A nanobody against bacterial 6,7-dimethyl-8-ribityllumazine synthase

The starting design was a 123-residue nanobody that sat across loops and helices of bacterial 6,7-dimethyl-8-ribityllumazine synthase, an enzyme of riboflavin biosynthesis. All structures and outcomes described here were computed, and none was measured in the laboratory.

Target sequence: MSKQTNKTFEGKRDGAGLTIAIAVSRFHSAITKKLLESAKSCLMRHDVTEEEIHVAWVSGAFELPQAVHALAQTGRYDGILPLGCVIRGETPHFDYICQAMTMGITKLSLESDIPIVFGVLTTDTLEQAWARAGLESDKGIEAAEALLDLIHVIRAIQSS

Starting nanobody: QVQLVESGGGLVQAGGSLRLSCAASGATIKFSERTWFRQAPGKEREFVAAVNWKTGRTTYLPSVKGRFTISRDNAKNTVYLQMSSLKPEDTAVYYCGGYENRDGLYYGDDYYWGQGTQVTVSS

In silico complex, binder last:
């Protein structure tokens, strides 16, 4: 019999019994719709029921932290998945939007008891965004899996 | 004002080839990227290919990779889609798209679409 248990906290991709909120921005909607469908399909494949996946649409990535905050305040969700797409243009606008959005989501993830991951594409080109929205990889799937893993890692830590 | 006009569609036998063209007009518009989408009856419009206008980098829908080639002619402001080894499942209306990022716009139209050209692949 083992005398020692190494404390290793690992996640798992098990969505049974979970309620998940997705906050998704409309800007670049062809891409963000694809991310949303990929994330929903992934969550359902891991046993989150479709009824327990709640979606909130906002205009752009800058509004994502406010939507995530409102969703977290309800107390209904086991995890929150912000999805979006920001593509660099000619001016520093991209840098300010990405920084504000990322800092806002990061702050919420640390201040909330609810796991929150980062599912927003921030790319230099449209081609790069599409490559990551299902053509070479799928950020919607990756973020959904990361959210499920994070939920279970945090639960394992807290139950120890 | 800005117009994207597709041409080159038609009926082709399975295994055949077809070249689509999309000319852009509207003297002041410089798209940063050009795309092809397609829509089969009863299905949603799906991404086919994109080319970055500055760098020439491309990306493709996995099911057409190796069979389709997107290319550009900067002087003619024209994008092409060379389609080879065509299959009946490639049957769709093909739409040319143009993307222009207008810094500082959350909600403006960054995408422009053509009217579409029909491609029919017979078995």
């Amino acid at each position: 019999m083992s005398k020692q248990t190494n404390k290793t906290f690992e996640g798992k991709r098990d969505g049974a019994g979970l309620t998940i909120a997705i906050a998704v921005s409309r800007f670049h909607s062809a891409i963000t719709k694809k991310l949303l469908e990929s994330a929903k399909s992934c969550l359902m494949r891991h046993d989150v029921t479709e009824e327990e996946i709640h979606v909130a649409w906002v205009s752009g990535a800058f509004e994502l932290p406010q939507a995530v905050h409102a969703l977290a305040q309800t107390g209904r969700y086991d995890g929150i998945l912000p999805l979006g797409c920001v593509i660099r243009g000619e001016t520093p606008h991209f840098d300010y939007i990405c920084q504000a959005m990322t800092m806002g989501i990061t702050k919420l993830s640390l201040e909330s008891d609810i796991p929150i991951v980062f599912g927003v594409l921030t790319t230099d080109t449209l081609e790069q965004a599409w490559a990551r929205a299902g053509l070479e990889s799928d950020k919607g799937i990756e973020a959904a899996e990361a959210l499920l893993d994070l939920i279970h890692v945090i639960r394992a830590i807290q139950s120890s | 004002q800005v117009q994207l006009v597709e041409s080159g569609g038609g009926l082709v036998q399975a295994g055949g080839s077809l070249r689509l063209s999309c000319a852009a007009s509207g003297a002041t518009i410089k798209f940063s990227e050009r795309t092809w989408f397609r829509q089969a009856p009863g299905k949603e419009r799906e991404f086919v290919a994109a080319v970055n206008w500055k760098t020439g980098r491309t990306t493709y829908l996995p099911s057409v990779k190796g069979r389709f080639t997107i290319s550009r002619d900067n002087a003619k402001n024209t994008v092409y889609l060379q389609m080879s080894s065509l299959k009946p499942e490639d049957t769709a209306v093909y739409y040319c798209g143009g993307y222009e990022n207008r810094d500082g716009l959350y909600y403006g139209d960054d995408y422009y679409w053509g009217q579409g050209t029909q491609v029919t692949v017979s078995s």

Residues are numbered sequentially along each chain, without an antibody numbering scheme. In the binder's CDR3 loop, Tyr99 and Tyr111 lay against target His28 and Leu126, while Asn101 and Asp103 hydrogen-bonded to the target backbone from Ile87 to Thr91. Glu33 of CDR1 met the backbone of target Leu126 and Glu127, and Arg57 of CDR2 formed a salt bridge with that same glutamate. The nanobody's framework took part too, with Phe37 and Phe47 resting on target Trp130. Each mutant was made from the best design so far, the incumbent, and compared with it.

1. The first mutant carried Thr58→Arg in the binder's CDR2, where the threonine had no lasting contact with the target. Predicted binding was essentially unchanged, and the starting design remained the incumbent. The arginine found no steady partner either, which probably explained why its extra length and charge mattered so little.

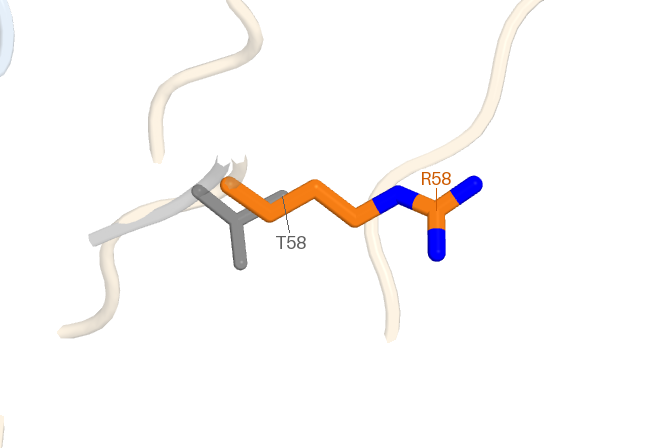
Thr58→Arg, with no target residue near enough to draw; close-ups show the old side chain in gray, the new one in orange and any target residues in blue. Throughout, dashed lines are the polar contacts of just the one model drawn; the description keeps to bonds found in a majority of the models.

2. Tyr99→Leu and Gly104→Thr came together in CDR3. The tyrosine had rested against target His28 and Leu126, and the glycine had grazed target His93. The pair was predicted to destabilize the complex severely and was dropped. The mutant could not be placed reliably, so its contacts were unknown. Either the loss of a broad aromatic face or the new branched side chain in the loop could have been responsible.

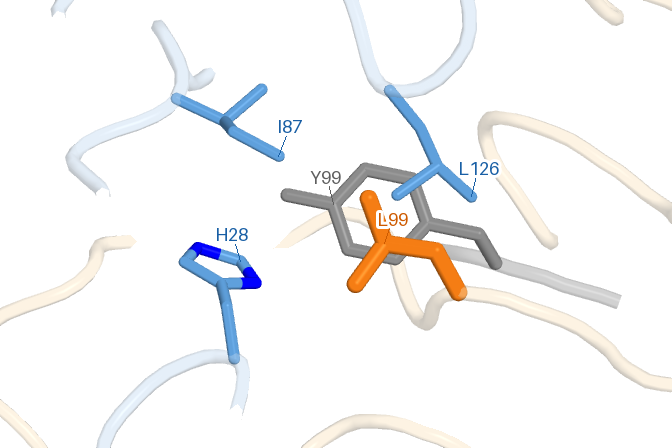
Tyr99→Leu beside target His28, Ile87 and Leu126.

3. Asn101→His and Asp103→Ile changed the CDR3 residues that hydrogen-bonded to the target backbone, the asparagine at Ile87 and Arg88 and the aspartate at Gly89, Glu90 and Thr91. Predicted binding was far weaker, and the incumbent stayed. No trustworthy pose emerged. An isoleucine side chain cannot form hydrogen bonds and histidine is bulkier than asparagine, so either might have spoiled the fit.

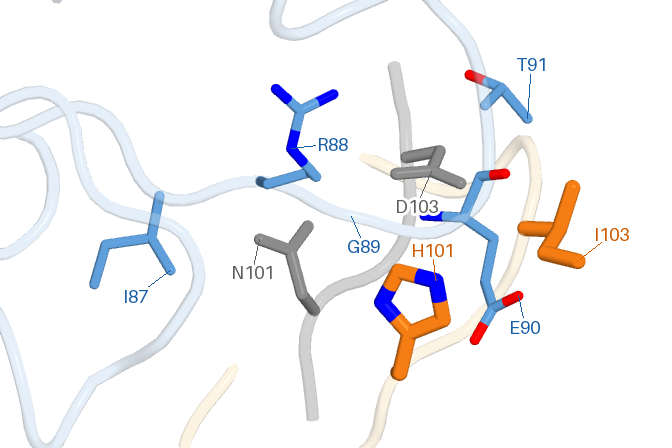
Asn101→His and Asp103→Ile, laid onto the incumbent's pose, with target Ile87 through Thr91.

4. Gly104→Ser altered only the CDR3 glycine that brushed target His93. This mutant underperformed in silico and was set aside. Its position on the target was uncertain, so contacts offered no explanation. Glycine allows backbone angles that other residues resist, and the loop may have needed that freedom, an idea consistent with the earlier mutant containing Thr104.

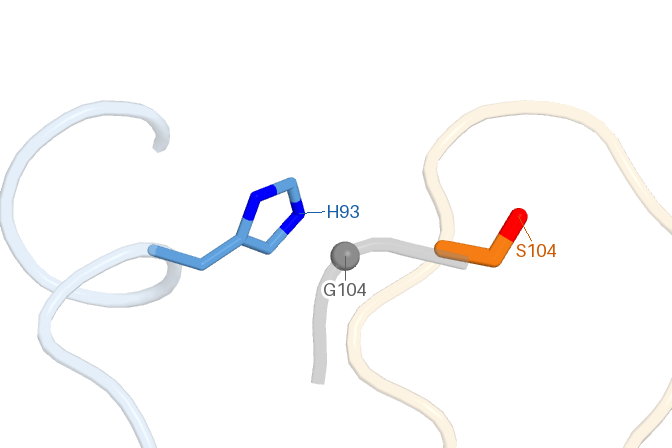
Gly104→Ser beside target His93.

5. The next mutant combined Glu33→Gln in CDR1 with Tyr99→Phe in CDR3. The glutamate had hydrogen-bonded to the backbone of target Leu126 and Glu127, and the tyrosine had leaned on target His28 and Leu126. Together the substitutions were predicted to weaken binding, and neither was kept. There was no dependable structure to inspect. A neutral amide may have held the backbone NH groups less well than a carboxylate, or the tyrosine hydroxyl may have mattered.

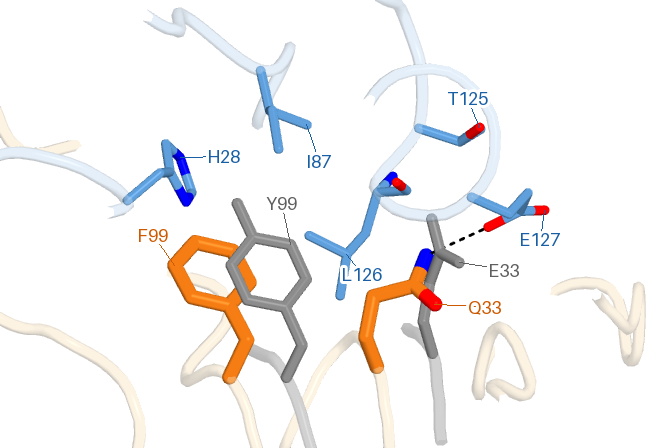
Glu33→Gln and Tyr99→Phe with target His28, Ile87, Thr125, Leu126 and Glu127.

6. Asp103→Pro replaced the CDR3 aspartate that lay along target Gly89, Glu90 and Thr91 and bonded to their backbone. In silico it underperformed by a wide margin, leaving the incumbent in place. The model gave no reliable placement. Proline lacks both a polar side chain and a backbone NH and restricts the chain's shape, so it plausibly disrupted the pairing of the two loops.

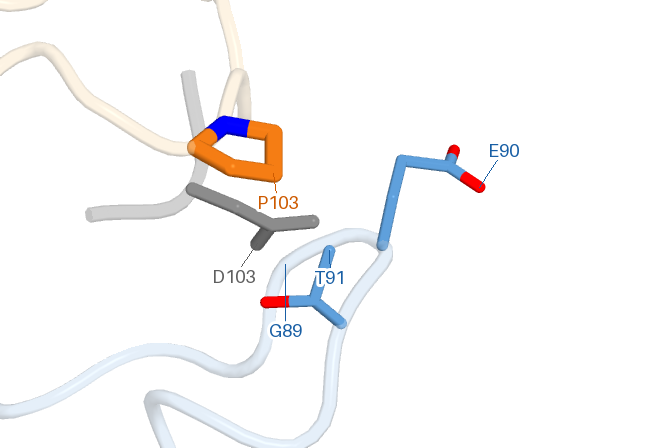
Asp103→Pro, laid onto the incumbent's pose, with target Gly89, Glu90 and Thr91.

7. Asn101→Pro and Asp103→Ser again changed the CDR3 pair that followed the target backbone from Ile87 to Thr91. They were predicted to weaken binding greatly and were discarded. How this mutant sat remained unresolved. Proline may have bent the loop while removing the asparagine's amide, and serine may have been a poor stand-in for a carboxylate, but their shares could not be separated here.

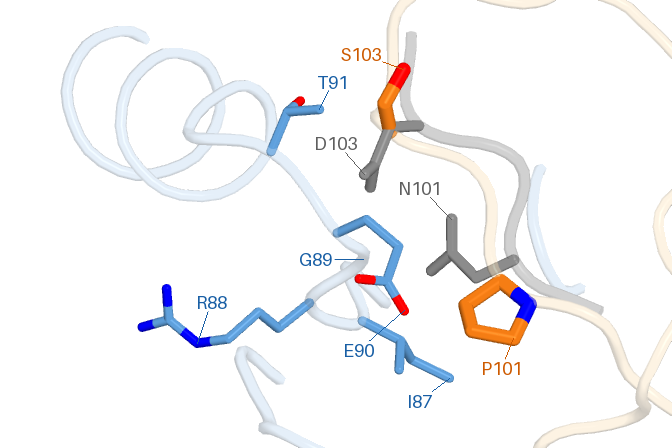
Asn101→Pro and Asp103→Ser, laid onto the incumbent's pose, with target Ile87 through Thr91.

8. Thr28→Asn in CDR1 was paired with Tyr111→Trp in CDR3. The binder's threonine had no steady partner, whereas its tyrosine hydrogen-bonded to target His28 and pressed against both that residue and Leu126. Predicted binding was weaker, so the starting design stayed on. No pose was clear enough to read. The tryptophan seemed the likelier cause, being larger and lacking the hydroxyl, although it was not tested alone.

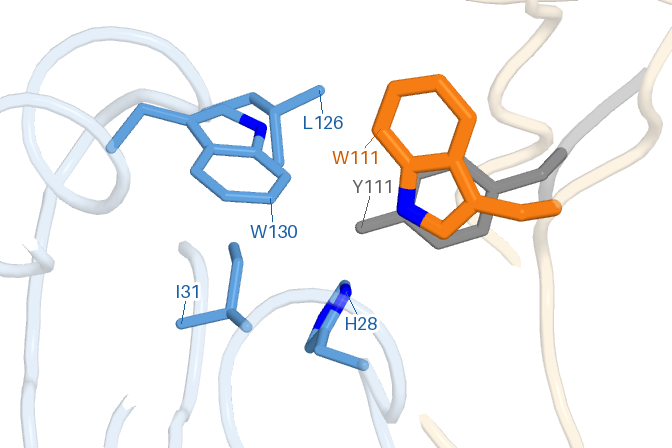
Tyr111→Trp among target His28, Ile31, Leu126 and Trp130.

9. Tyr107→Pro and Gly108→Asp changed neighbors in CDR3. Both old residues had skimmed target Phe27, and the tyrosine had also brushed target Ser59. The pair was predicted to stabilize the complex, and this mutant became the incumbent. Pro107 settled against target Arg26 and Phe27, while Asp108 hydrogen-bonded to the backbone and side chain of target Ser29. Binder Asp103 lost its packing against target Gly89 and its bonds to the backbone of Glu90 and Thr91. The new contacts, perhaps helped by a stiffer loop, apparently outweighed that loss, though neither substitution could be credited alone.

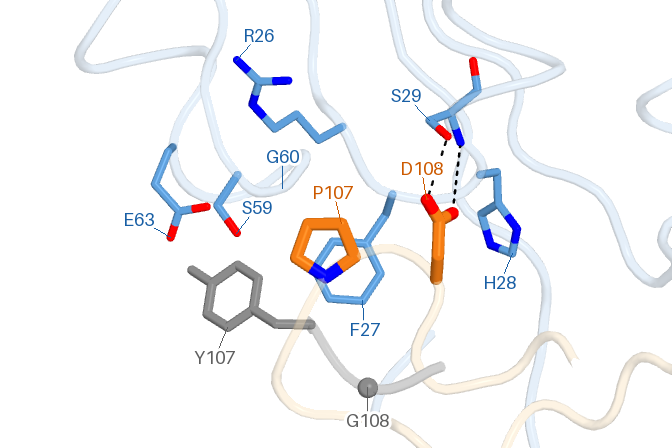
Tyr107→Pro and Gly108→Asp with target residues including Arg26, Phe27, Ser29 and Ser59.

10. Trp53→Leu and Thr58→Ala both lay in CDR2, at positions with no sustained target contact. This mutant outperformed the incumbent in silico, and both substitutions were carried forward. Leu53 still had no steady partner, and Ala58 only grazed target Glu127, so the contacts did not explain the gain. Smaller side chains may have let CDR2 settle differently.

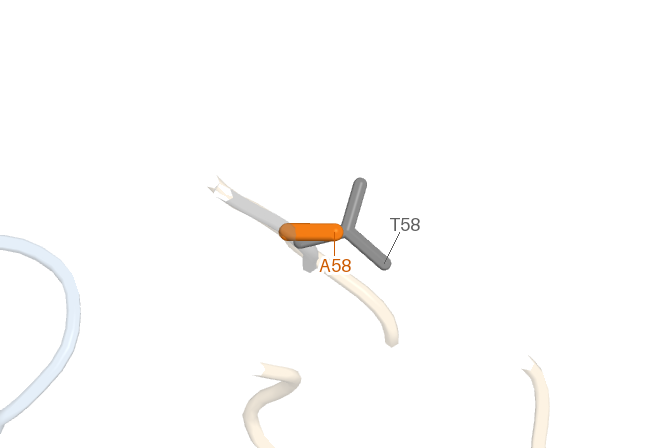
Thr58→Ala, with no target residue close enough to draw.

11. Leu105→Val shortened a CDR3 side chain that lightly touched target Phe27. Predicted binding stayed about level, and the leucine was retained. Valine made the same glancing contact, suggesting that either hydrophobic residue could serve here.

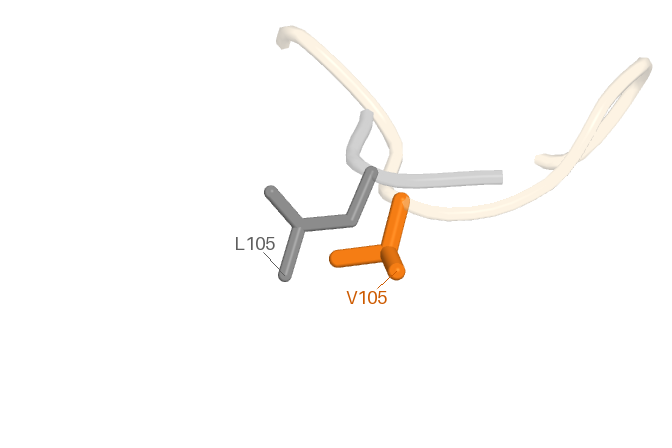
Leu105→Val, with no target residue within drawing distance.

12. Glu33→Asp removed a methylene from the acidic CDR1 residue. In the incumbent, the glutamate lay against target Thr125 and Leu126 and bonded to the backbone of Leu126 and Glu127, close to the negative charge of Glu127. Predicted binding was stronger, and the mutant took over as incumbent. Asp33 still touched target Leu126 and bonded to the Glu127 backbone. In CDR2, Asn52 now met target Thr125, and Thr59 reached target Ala131 and hydrogen-bonded to Glu136. In CDR3, Asn101 lost its bond to target Ile87, and Asp103 lost its bond to target Thr91 and its contact with His93. The shorter acid probably let CDR2 draw closer, and it may also have eased charge repulsion.

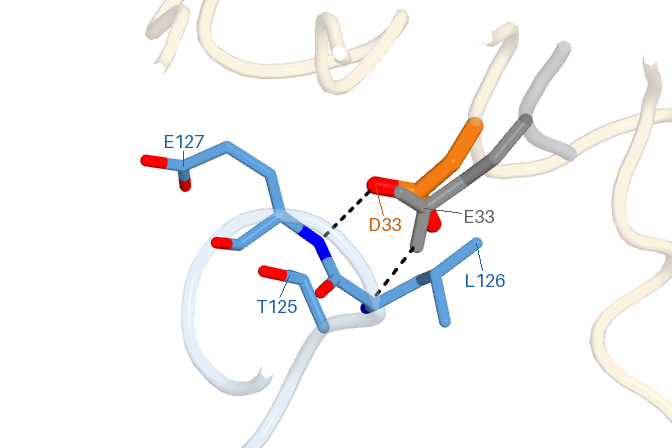
Glu33→Asp beside target Thr125, Leu126 and Glu127.

13. Asp103→Ser was now made alone, at a point when this CDR3 aspartate rested on target Thr91. The substitution was predicted to destabilize the complex and was not adopted. Serine still touched Thr91, but a hydrogen bond between the backbones of binder Arg102 and target Glu90 disappeared. Aspartate may have helped hold the two loops in register, which would fit every mutant that replaced it.

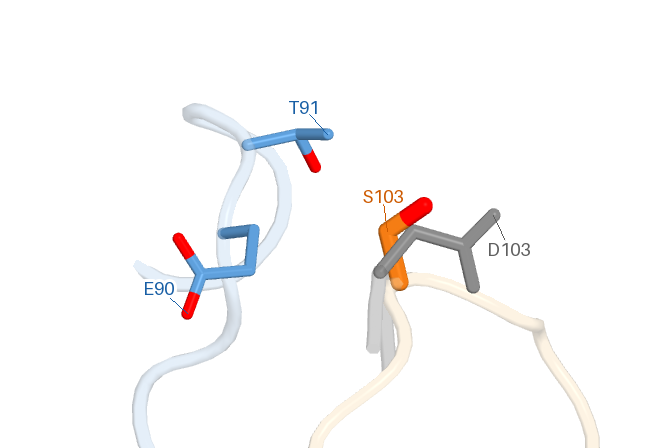
Asp103→Ser beside target Glu90 and Thr91.

14. Tyr111→Leu exchanged the CDR3 tyrosine that hydrogen-bonded to target His28 and lay against His28 and Leu126. The mutant underperformed in silico, so the tyrosine stayed. Leucine lost His28 and scarcely reached Leu126. Elsewhere, binder Tyr99 and Asn101 gained contacts with target Ile87, as did binder Asp103 with the Thr91 backbone, while binder Arg102 and Leu105 let go of target Glu90 and His93, respectively. Taken with the earlier tryptophan mutant, this suggested that the site suited tyrosine's particular reach and hydroxyl.

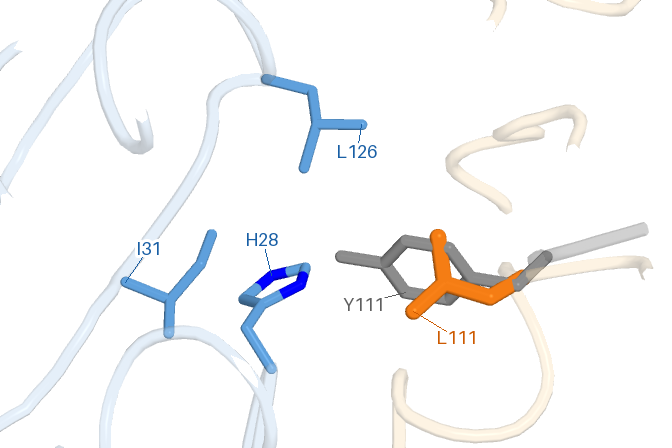
Tyr111→Leu among target His28, Ile31 and Leu126.

15. Arg34→Met replaced a charged CDR1 residue that had no persistent contact with the target. The substitution was predicted to strengthen binding and passed into the incumbent. Methionine made no steady contact either, but CDR3 shifted its hold. Tyr99 gained packing against target Ile87, Asn101 bonded to that residue's backbone, and Asp103 traded packing against target Thr91 for a hydrogen bond. Binder Arg102 and Leu105 lost their contacts with target Glu90 and His93. Similar shifts had accompanied Tyr111→Leu, so they did not by themselves explain the gain, which may have come from altered packing within the nanobody.

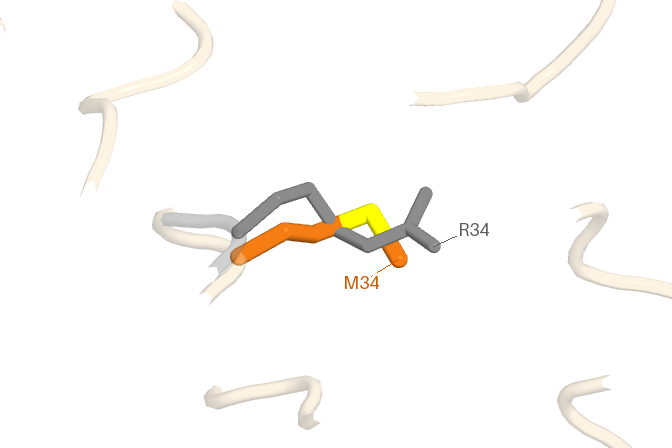
Arg34→Met, with no target residue near enough to show.

16. Asp33→Glu restored the original CDR1 residue, at a position where aspartate touched target Leu126 and bonded to the backbone of Leu126 and Glu127. Predicted binding was far weaker, and the aspartate was kept. Glutamate made those same contacts and also touched target Thr125. CDR2, however, lost the contacts of Ala50 with target Glu127 and Asn52 with target Thr125, along with the bond from Thr59 to target Glu136. This largely mirrored the forward substitution and supported the inference that the longer side chain held CDR2 away.

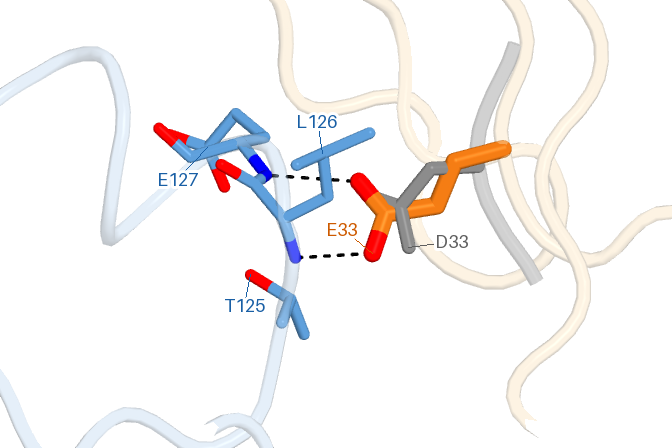
Asp33→Glu beside target Thr125, Leu126 and Glu127.

The best design overall was mutant 15, which carried Glu33→Asp, Arg34→Met, Trp53→Leu, Thr58→Ala, Tyr107→Pro and Gly108→Asp. It far outperformed the starting design in silico, and its interface was modelled with confidence.

Final nanobody: QVQLVESGGGLVQAGGSLRLSCAASGATIKFSDMTWFRQAPGKEREFVAAVNLKTGRATYLPSVKGRFTISRDNAKNTVYLQMSSLKPEDTAVYYCGGYENRDGLYPDDDYYWGQGTQVTVSS

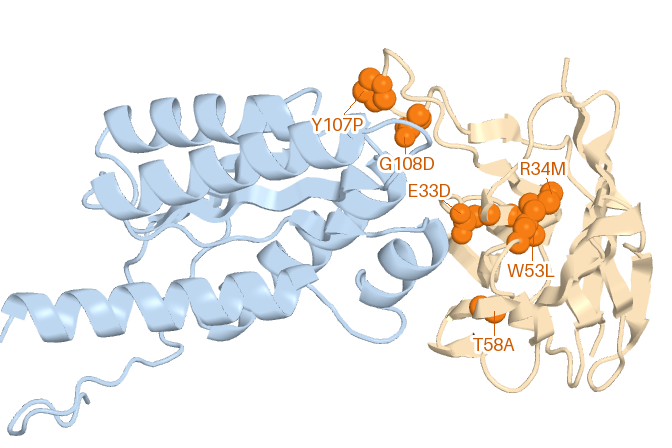
The whole final complex, with the target in pale blue, the binder in pale orange and the side chains that differ from the start as orange spheres.

Against this target, the predictions favored aromatic packing combined with short polar side chains that could reach exposed backbone. Binder Tyr99 and Tyr111 covered target His28 and Leu126, while framework Phe37 and Phe47, which were never varied, covered target Trp130. The clearest preference was for aspartate over glutamate at binder position 33, which gripped the backbone of target Leu126 and Glu127 and apparently left room for binder Asn52 and Thr59 to engage. In CDR3, the predictions favored Asn101 and Asp103 along target Ile87 to His93, and the pair Pro107 and Asp108 against target Arg26 to Ser29. They also favored binder Met34 and the combination of Leu53 with Ala58, for reasons the contacts left unclear.

The changes to avoid, on the evidence of single substitutions, were the longer acid at binder position 33, proline or serine at 103, serine in place of Gly104, and leucine at 111. Replacing binder Tyr99 or Asn101 was also disfavored in the predictions, but those changes were only ever made alongside another substitution.